# Nanobody mutations against a DUF3347 protein

Our target is a DUF3347 domain-containing protein from Elizabethkingia.

Target sequence: MLQSTVDNVQTKKQTQTPFSVKEIISSYLSIKNALTKDDGEASAEAAKRLFETLENTNKDTLDQEKKSIFIDIYESMRENADHISTNAGNVEHQREHFALLSRDINDLTDSFGTADLKLYLDFCPMYNKQKGAVWISEKKEIINPYYGPKMSDCGSVKKEL

Starting nanobody, numbered sequentially along the chain: QVQLVESGGGSVQAGGSLRLSCAASGYTFRSYLMGWFRQAPGKEREGVAALITDVGEAYYADSVKGRFTVSLDNAKNTVYLQMNSLKPEDTALYYCAAVESPFPYWDDKDDYDYWGQGTQVTVSA

In silico complex, binder last:
Amino acid sequence: MLQSTVDNVQTKKQTQTPFSVKEIISSYLSIKNALTKDDGEASAEAAKRLFETLENTNKDTLDQEKKSIFIDIYESMRENADHISTNAGNVEHQREHFALLSRDINDLTDSFGTADLKLYLDFCPMYNKQKGAVWISEKKEIINPYYGPKMSDCGSVKKEL
Amino acid sequence: QVQLVESGGGSVQAGGSLRLSCAASGYTFRSYLMGWFRQAPGKEREGVAALITDVGEAYYADSVKGRFTVSLDNAKNTVYLQMNSLKPEDTALYYCAAVESPFPYWDDKDDYDYWGQGTQVTVSA
């Protein structure tokens, strides 16, 4: 019967991954996609999921070197997710923390991989008085999360992750 | 404990080339911006070139655009400045600098957190 083979494979994978890069990246992408639409409520809701994922991560299963790297990134991700999740009424404040979070996610993928997701590192040079900001996207098309519909095509793909 | 160490300076005749290196030592940190400044005697330190480390986007002073190229080797934690078609007015002490905080102005020396000791570049007529 095909049933028993499928069940065994799925059960074994589920119990052996206490740290989930894919869930972190997926929640980040939901924040990004909400901000492309100026949707502060959806952004906050996605950031709450990210914050909860981070709070529930068991860091003690990583070896000492990876644990040290993760802790630095984790603290920053957690703080930025919290600010986004508690500021649904202020999309501009959410975007400030989203810029910092985007750097955190880039650091995460550099150290822990992309969990088999096809991702792009994007850059808009105009954001924040022309200081610029990065973000990560699952689409090659530029849809800017910092300006939303006002200037959705600001930016370019700089690197495939 | 971030330390920046420049190398590659020296003397060259006008029209020549030099390649400066800036190695970061200690912990590997993910600065937002790494760059090069220069200071000629009696003048203020001025921005020459910089790049955003995450994406490699580069900025140049007008006086060096087309002649200088900044680049990053992540594996060696090293930033380079390739200087071609050197002119006597390029003579200066060249400093490597880095910013931890996001959103610096690339050519504002007051936005940079870490500095090297400098390497002398001298271009004879």
């Amino acid at each position: 019967m095909l049933q028993s083979t499928v069940d065994n494979v799925q059960t074994k994978k589920q119990t052996q991954t206490p740290f989930s890069v894919k869930e972190i990246i997926s929640s980040y992408l939901s924040i990004k996609n909400a901000l492309t639409k100026d949707d502060g409520e959806a952004s906050a809701e996605a950031a709450k999921r990210l914050f909860e994922t981070l709070e529930n991560t068991n860091k003690d299963t990583l070896d000492q070197e990876k644990k040290s790297i993760f802790i630095d990134i984790y603290e920053s991700m957690r703080e930025n997710a919290d600010h986004i999740s508690t500021n649904a009424g202020n999309v501009e404040h959410q975007r400030e923390h989203f810029a910092l979070l985007s750097r955190d996610i880039n650091d995460l993928t550099d150290s822990f991989g992309t969990a088999d997701l096809k991702l792009y590192l994007d850059f808009c040079p105009m954001y924040n008085k022309q200081k610029g900001a990065v973000w990560i996207s699952e689409k090659k098309e530029i849809i800017n999360p910092y300006y939303g519909p006002k200037m959705s095509d600001c930016g370019s793909v700089k690197k495939e992750l | 404990q971030v330390q920046l160490v420049e190398s590659g300076g020296g003397s060259v005749q006008a029209g020549g080339s030099l390649r400066l290196s800036c190695a970061a030592s200690g912990y590997t940190f993910r600065s937002y911006l790494m760059g090069w400044f220069r200071q000629a005697p009696g003048k203020e330190r001025e921005g020459v070139a910089a790049l955003i480390t995450d994406v490699g986007e580069a900025y140049y002073a007008d006086s060096v655009k087309g002649r200088f190229t900044v680049s990053l080797d992540n594996a060696k934690n090293t930033v380079y400045l390739q200087m071609n078609s050197l002119k006597p007015e390029d003579t200066a002490l060249y400093y490597c600098a880095a910013v931890e905080s996001p959103f610096p102005y690339w050519d504002d020396k007051d936005d940079y957190d870490y500095w090297g000791q400098g390497t002398q570049v001298t271009v004879s007529a």

All the structures and binding effects we discuss are computed predictions, not measurements.

## Y to I at position 32, D to T at 54, F to W at 103

This candidate is disfavored by the calculation relative to the starting design. In that design, the binder's Y32 in CDR1 rests against the target's helical residue R103, and D54 in CDR2 forms a salt bridge with the same arginine, though close to the like charge of target D107. The binder's F103, in CDR3, lies against target A99, N128 and K131, with a backbone hydrogen bond to K131.

The candidate has no reliable pose, so we cannot tell which mutation matters. The start remains the running best.

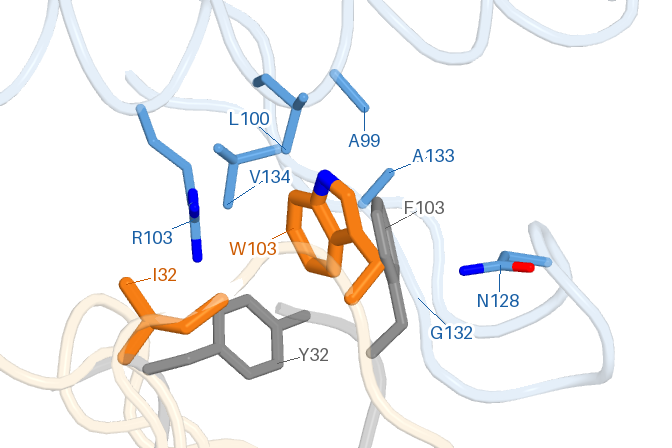
F to W at 103 and Y to I at 32 near target A99, R103 and N128, with old side chains gray, new ones orange and target residues blue. These views use one predicted model apiece and draw its polar contacts as dashes; the text counts only contacts that most of the models share.

## Y to D at position 105

This CDR3 mutation is predicted to stabilize the complex. The tyrosine leans against K131, in a target loop, whereas the aspartate forms a salt bridge with it. Since nothing else is mutated, we can credit this position, and infer that the lysine is better served by an opposite charge than by a ring. We carry D105 forward.

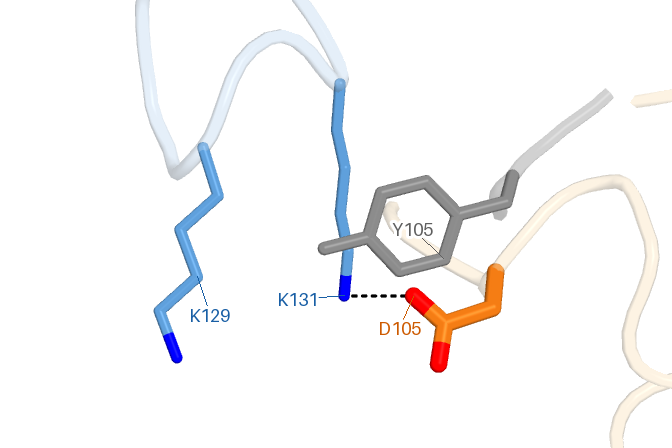
Y to D at 105, with target K129 and K131.

## R to K at position 30, Y to H at 32, P to T at 104

The calculation strongly disfavors this combination. In the running best, the binder's R30 in CDR1 forms salt bridges with target D104 and D107, Y32 lies against target R103, and P104 in CDR3 only grazes target K131.

Lysine keeps the charge but lacks arginine's broad hydrogen-bonding head, and replacing proline may loosen the loop. With no dependable pose, these remain guesses.

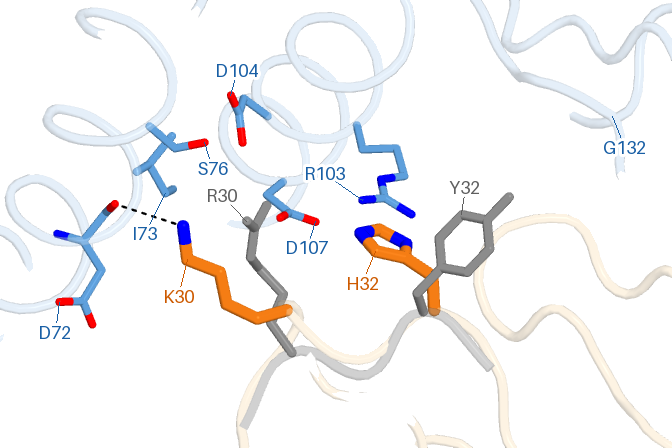
R to K at 30 and Y to H at 32, near target R103, D104 and D107.

## Y to N at position 59, F to L at 103, D to W at 105

Here we get a large predicted destabilization. All the original residues engage target K131: Y59 in CDR2 hydrogen-bonds to its backbone, F103 lies against it and the nearby helix, and D105 pairs with its charge.

The candidate cannot be placed with confidence. Tryptophan cannot make the salt bridge and asparagine has a shorter reach, so the hold on this loop plausibly weakens in several ways at once.

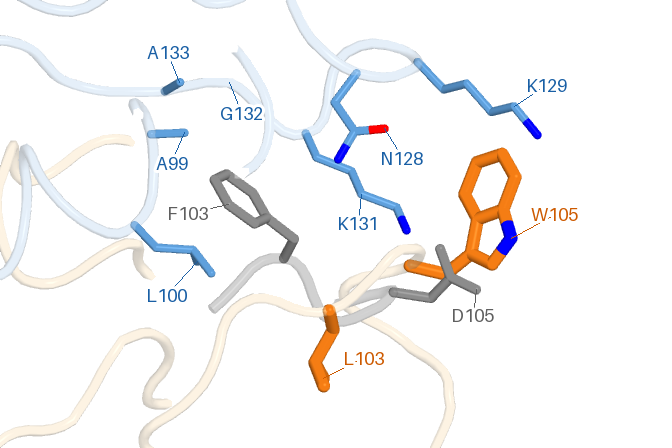
F to L at 103 and D to W at 105, laid onto the earlier pose near target A99, L100 and K131.

## D to N at position 54, E to S at 57, D to S at 105

This candidate is heavily disfavored by the calculation. Each mutation neutralizes a salt-bridging residue: the binder's D54 pairs with target R103, E57 in CDR2 with target K158, and D105 with target K131. E57 also rests on target F123.

No trustworthy pose emerges. Losing so much complementary charge is a reasonable explanation, but it does not show that every pair is needed.

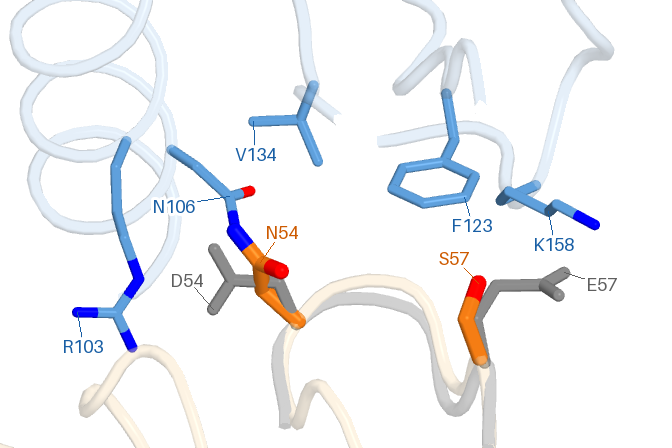
D to N at 54 and E to S at 57, laid onto the earlier pose near target R103, F123 and K158.

## R to Q at position 30, S to D at 31, D to W at 105

Together, these mutations are predicted to destabilize the complex greatly, and the pose is uncertain. The binder gives up the charges that pair R30 with target D104 and D107, and D105 with target K131. Its S31, which has a backbone hydrogen bond with target R103, becomes acidic. We might suspect that CDR1 now suits the helix's aspartates poorly.

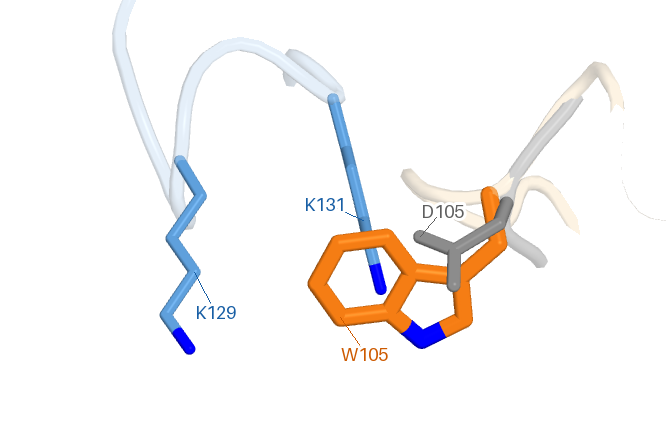
D to W at 105, laid onto the earlier pose beside target K129 and K131.

## S to H at position 31, Y to T at 32, V to A at 55

The calculation disfavors this set by a wide margin. In the running best, S31 and Y32 contact target R103, while V55 in CDR2 sits against the target's strand residues L121, F123 and K158. Threonine and alanine offer less surface, which may loosen the fit, but we have no credible pose to check.

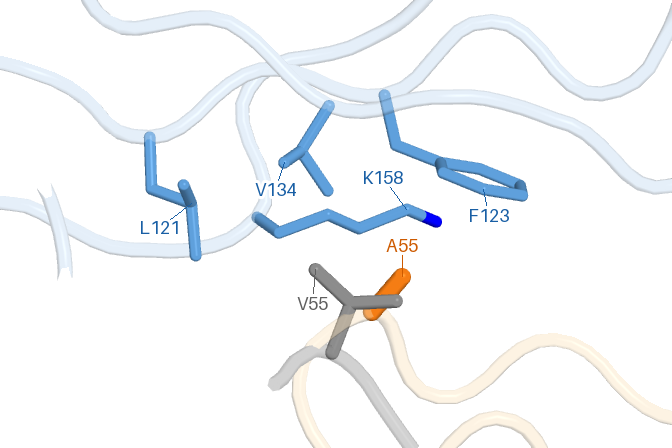
V to A at 55, with target L121, F123, V134 and K158.

## Y to A at position 32, I to G at 52, Y to S at 59

A large destabilization is predicted for this candidate, which has no well-defined pose. Every side chain shrinks: Y32 loses the ring that meets target R103, I52 in CDR2 loses the bulk that meets target F123, and Y59 loses its reach toward the backbone of target K131. The binder probably fills the surface less well. Our running best still carries only the mutation at 105.

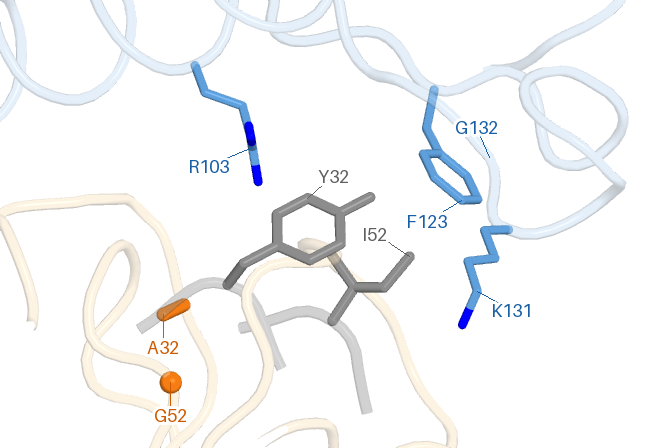
Y to A at 32 and I to G at 52, near target R103, F123 and K131.

## D to A at position 54, E to Y at 100

This pair is strongly favored by the calculation. At binder position 54, alanine gives up the salt bridge with target R103, but also removes the like charge near target D107. In CDR3, E100 hardly reaches target R103, whereas Y100 lies against it, makes a backbone hydrogen bond with it, and hydrogen-bonds to target D104.

Elsewhere, the binder's R30 gains a salt bridge with target D72 and its F103 reaches target E96, while S31 loses its hydrogen bond. Reduced repulsion and closer CDR3 contact may both contribute; we cannot separate them. Both mutations enter the running best.

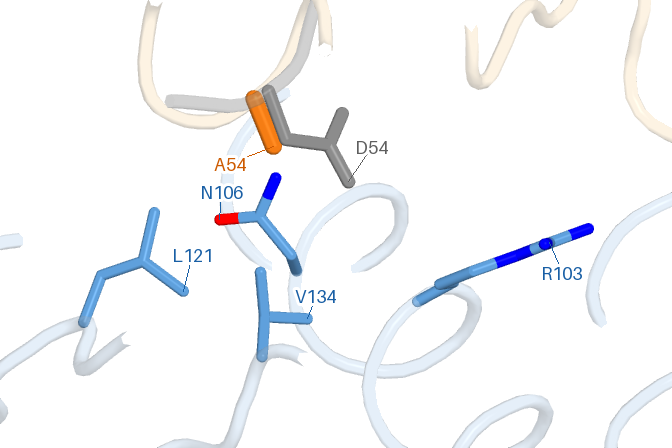
D to A at 54, with target R103, N106, L121 and V134.

## A to W at position 54, S to E at 101, D to E at 105

These mutations are predicted to destabilize the complex substantially. Where A54 only brushes the target, W54 presses against target R103, N106, L121 and V134. In CDR3, E101 stays as peripheral as the serine, and E105 keeps the salt bridge with target K131.

The binder's S31 gains contacts, but Y32 and Y100 stop packing against target R103, and R30 loses target D72. Perhaps the bulky tryptophan displaces its neighbors. Added contact at one position need not help the whole interface.

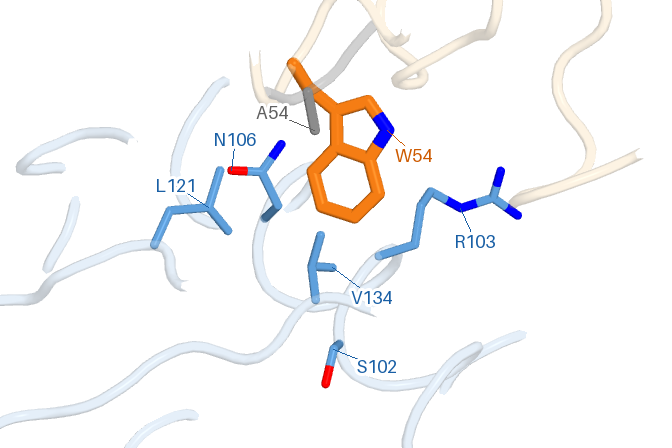
A to W at 54, with target R103, N106, L121 and V134.

## P to D at position 104, D to Q at 105

The calculation comes out strongly against this candidate, and offers no reliable pose. The binder's P104 has only marginal contact with target K131, while D105 forms the salt bridge. The mutations move the negative charge back by one residue, where it may be badly placed for the lysine; a change in loop shape is also possible.

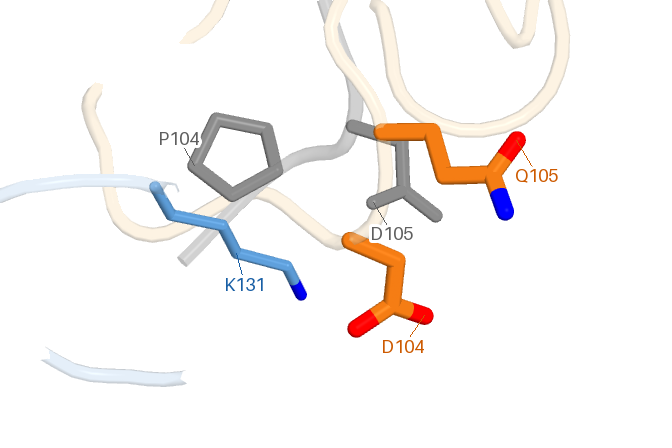
P to D at 104 and D to Q at 105, laid onto the earlier pose beside target K131.

## V to T at position 99, Y to D at 100, P to A at 104

This CDR3 combination is predicted to stabilize the complex. Binder position 99 has no lasting target contact before or after, and position 104 still just skims target K131. D100 keeps the backbone hydrogen bond with target R103, but loses tyrosine's packing and its bond to target D104. The binder's F103 shifts from target N128 toward L100 and loses its hydrogen bond to K131, while R30 comes near the like charge of target R103.

These contacts do not explain the gain, though they suggest that the ring at 100 is dispensable. We carry all three mutations forward.

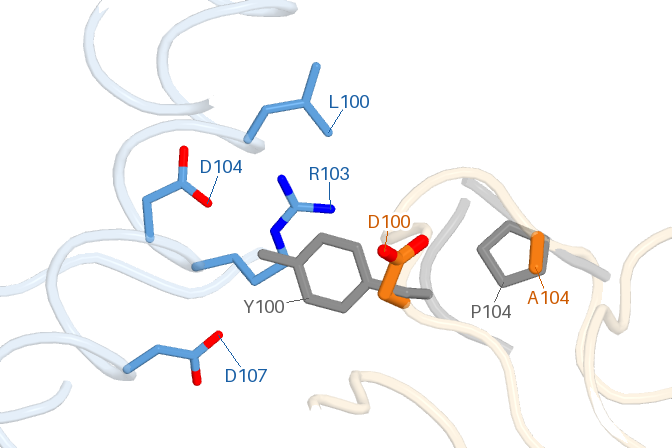
Y to D at 100 and P to A at 104, near target L100, R103 and D104.

## S to I at position 31, Y to W at 32, P to I at 102

The calculation favors this candidate. Binder position 31 stays clear of steady contact. Y32 by now touches the target only lightly, but the larger W32 settles against target R103 and V134. In CDR3, P102 meets only target L100, whereas I102 also covers A99 and R103.

CDR1 rearranges too: Y27 hydrogen-bonds to target D72 and F29 meets target I69 and I73, while T28 loses target S68 and R30 loses D72 and I73. Better nonpolar coverage, including the arginine's hydrocarbon stem, is a plausible reason for the gain. The whole set joins the running best.

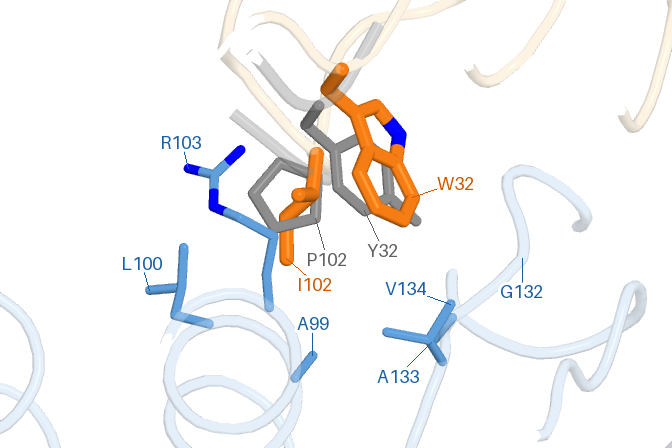
P to I at 102 and Y to W at 32, near target A99, L100, R103 and V134.

## R to Q at position 30, I to L at 102, F to H at 103

We see a large predicted destabilization here. The binder's Q30 makes hydrogen bonds where arginine makes salt bridges, with target D104 and D107. L102 keeps isoleucine's contacts and adds a backbone hydrogen bond to target N128. H103 scarcely meets the target, where phenylalanine rests on L100 and N128, and F29 loses target I69. The lost charge and lost packing are the likeliest causes.

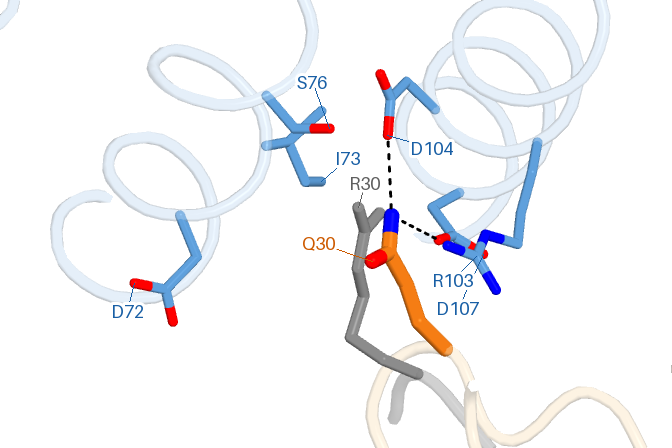
R to Q at 30, near target R103, D104 and D107.

## R to Q at position 30, D to E at 100

This pair is disfavored by the calculation. The binder's E100 keeps the backbone hydrogen bond with target R103, while Q30 loses the salt bridges and makes only glancing contact with target R103 and D107. We can infer that arginine's charge is worth its proximity to the target's arginine, although the mutation at 100 may contribute.

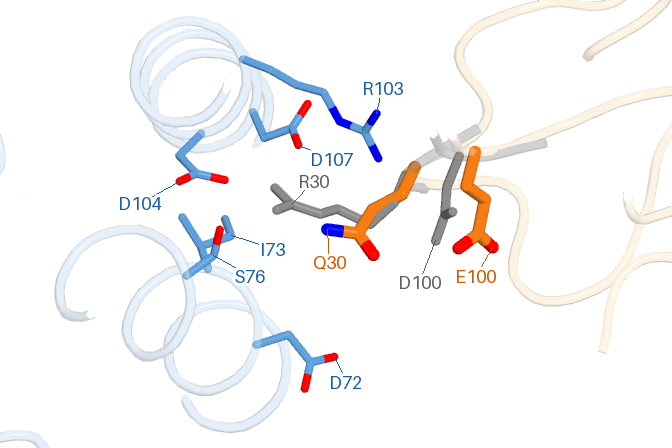
R to Q at 30 and D to E at 100, near target R103, D104 and D107.

## I to E at position 52, D to F at 100, I to L at 102

This candidate is predicted to be much less stable as a complex, and its pose is unresolved. It puts a charge where the binder's I52 meets the nonpolar ring of target F123, which seems a poor match. It also alters D100, bonded to target R103, and I102, which covers the same helix, so the cause stays open.

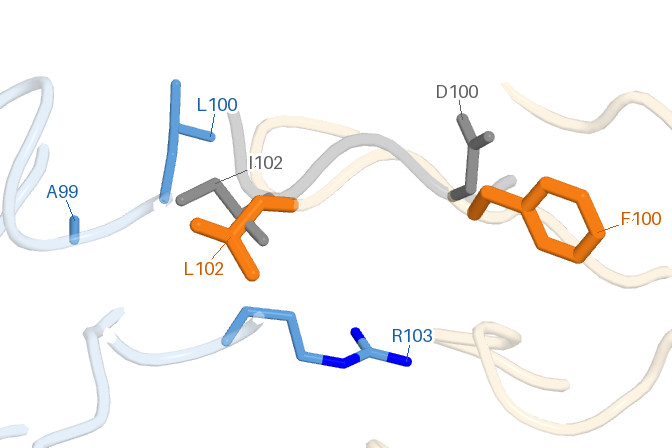
I to L at 102 and D to F at 100, near target A99, L100 and R103.

## What the predictions favor

The best design overall is the candidate that introduces I31, W32 and I102. It also carries A54, T99, D100, A104 and D105. The calculation strongly favors it over the start and models its interface with confidence.

Final sequence: QVQLVESGGGSVQAGGSLRLSCAASGYTFRIWLMGWFRQAPGKEREGVAALITAVGEAYYADSVKGRFTVSLDNAKNTVYLQMNSLKPEDTALYYCAATDSIFADWDDKDDYDYWGQGTQVTVSA

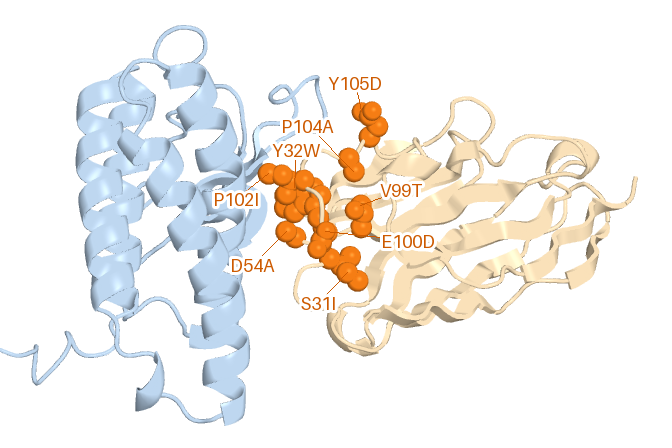
The final complex, with the target pale blue, the binder pale orange and side chains that differ from the start as orange spheres.

The predictions favor a binder with well-placed charges: an acid at 105 for target K131, arginine at 30 for target D104 and D107, and glutamate at 57 for target K158. Only the aspartate at 105 is supported by a mutation made alone.

They also favor nonpolar coverage. The binder's W32, I102 and F103 gather around target A99, L100 and R103, its I52 and V55 cover the strands around target F123, and its F29 meets target I69 and I73. Hydrogen bonds complete the modelled interface, from binder Y27 to target D72, Y59 to K131, and D100 to R103.

What should we avoid? Candidates that neutralize binder position 30 or 105, shrink the packing residues, put a charge at 52 or put tryptophan at 54 are all disfavored, though always in company with other mutations. At 54, the predictions lean toward a small, uncharged side chain, even at the price of a salt bridge.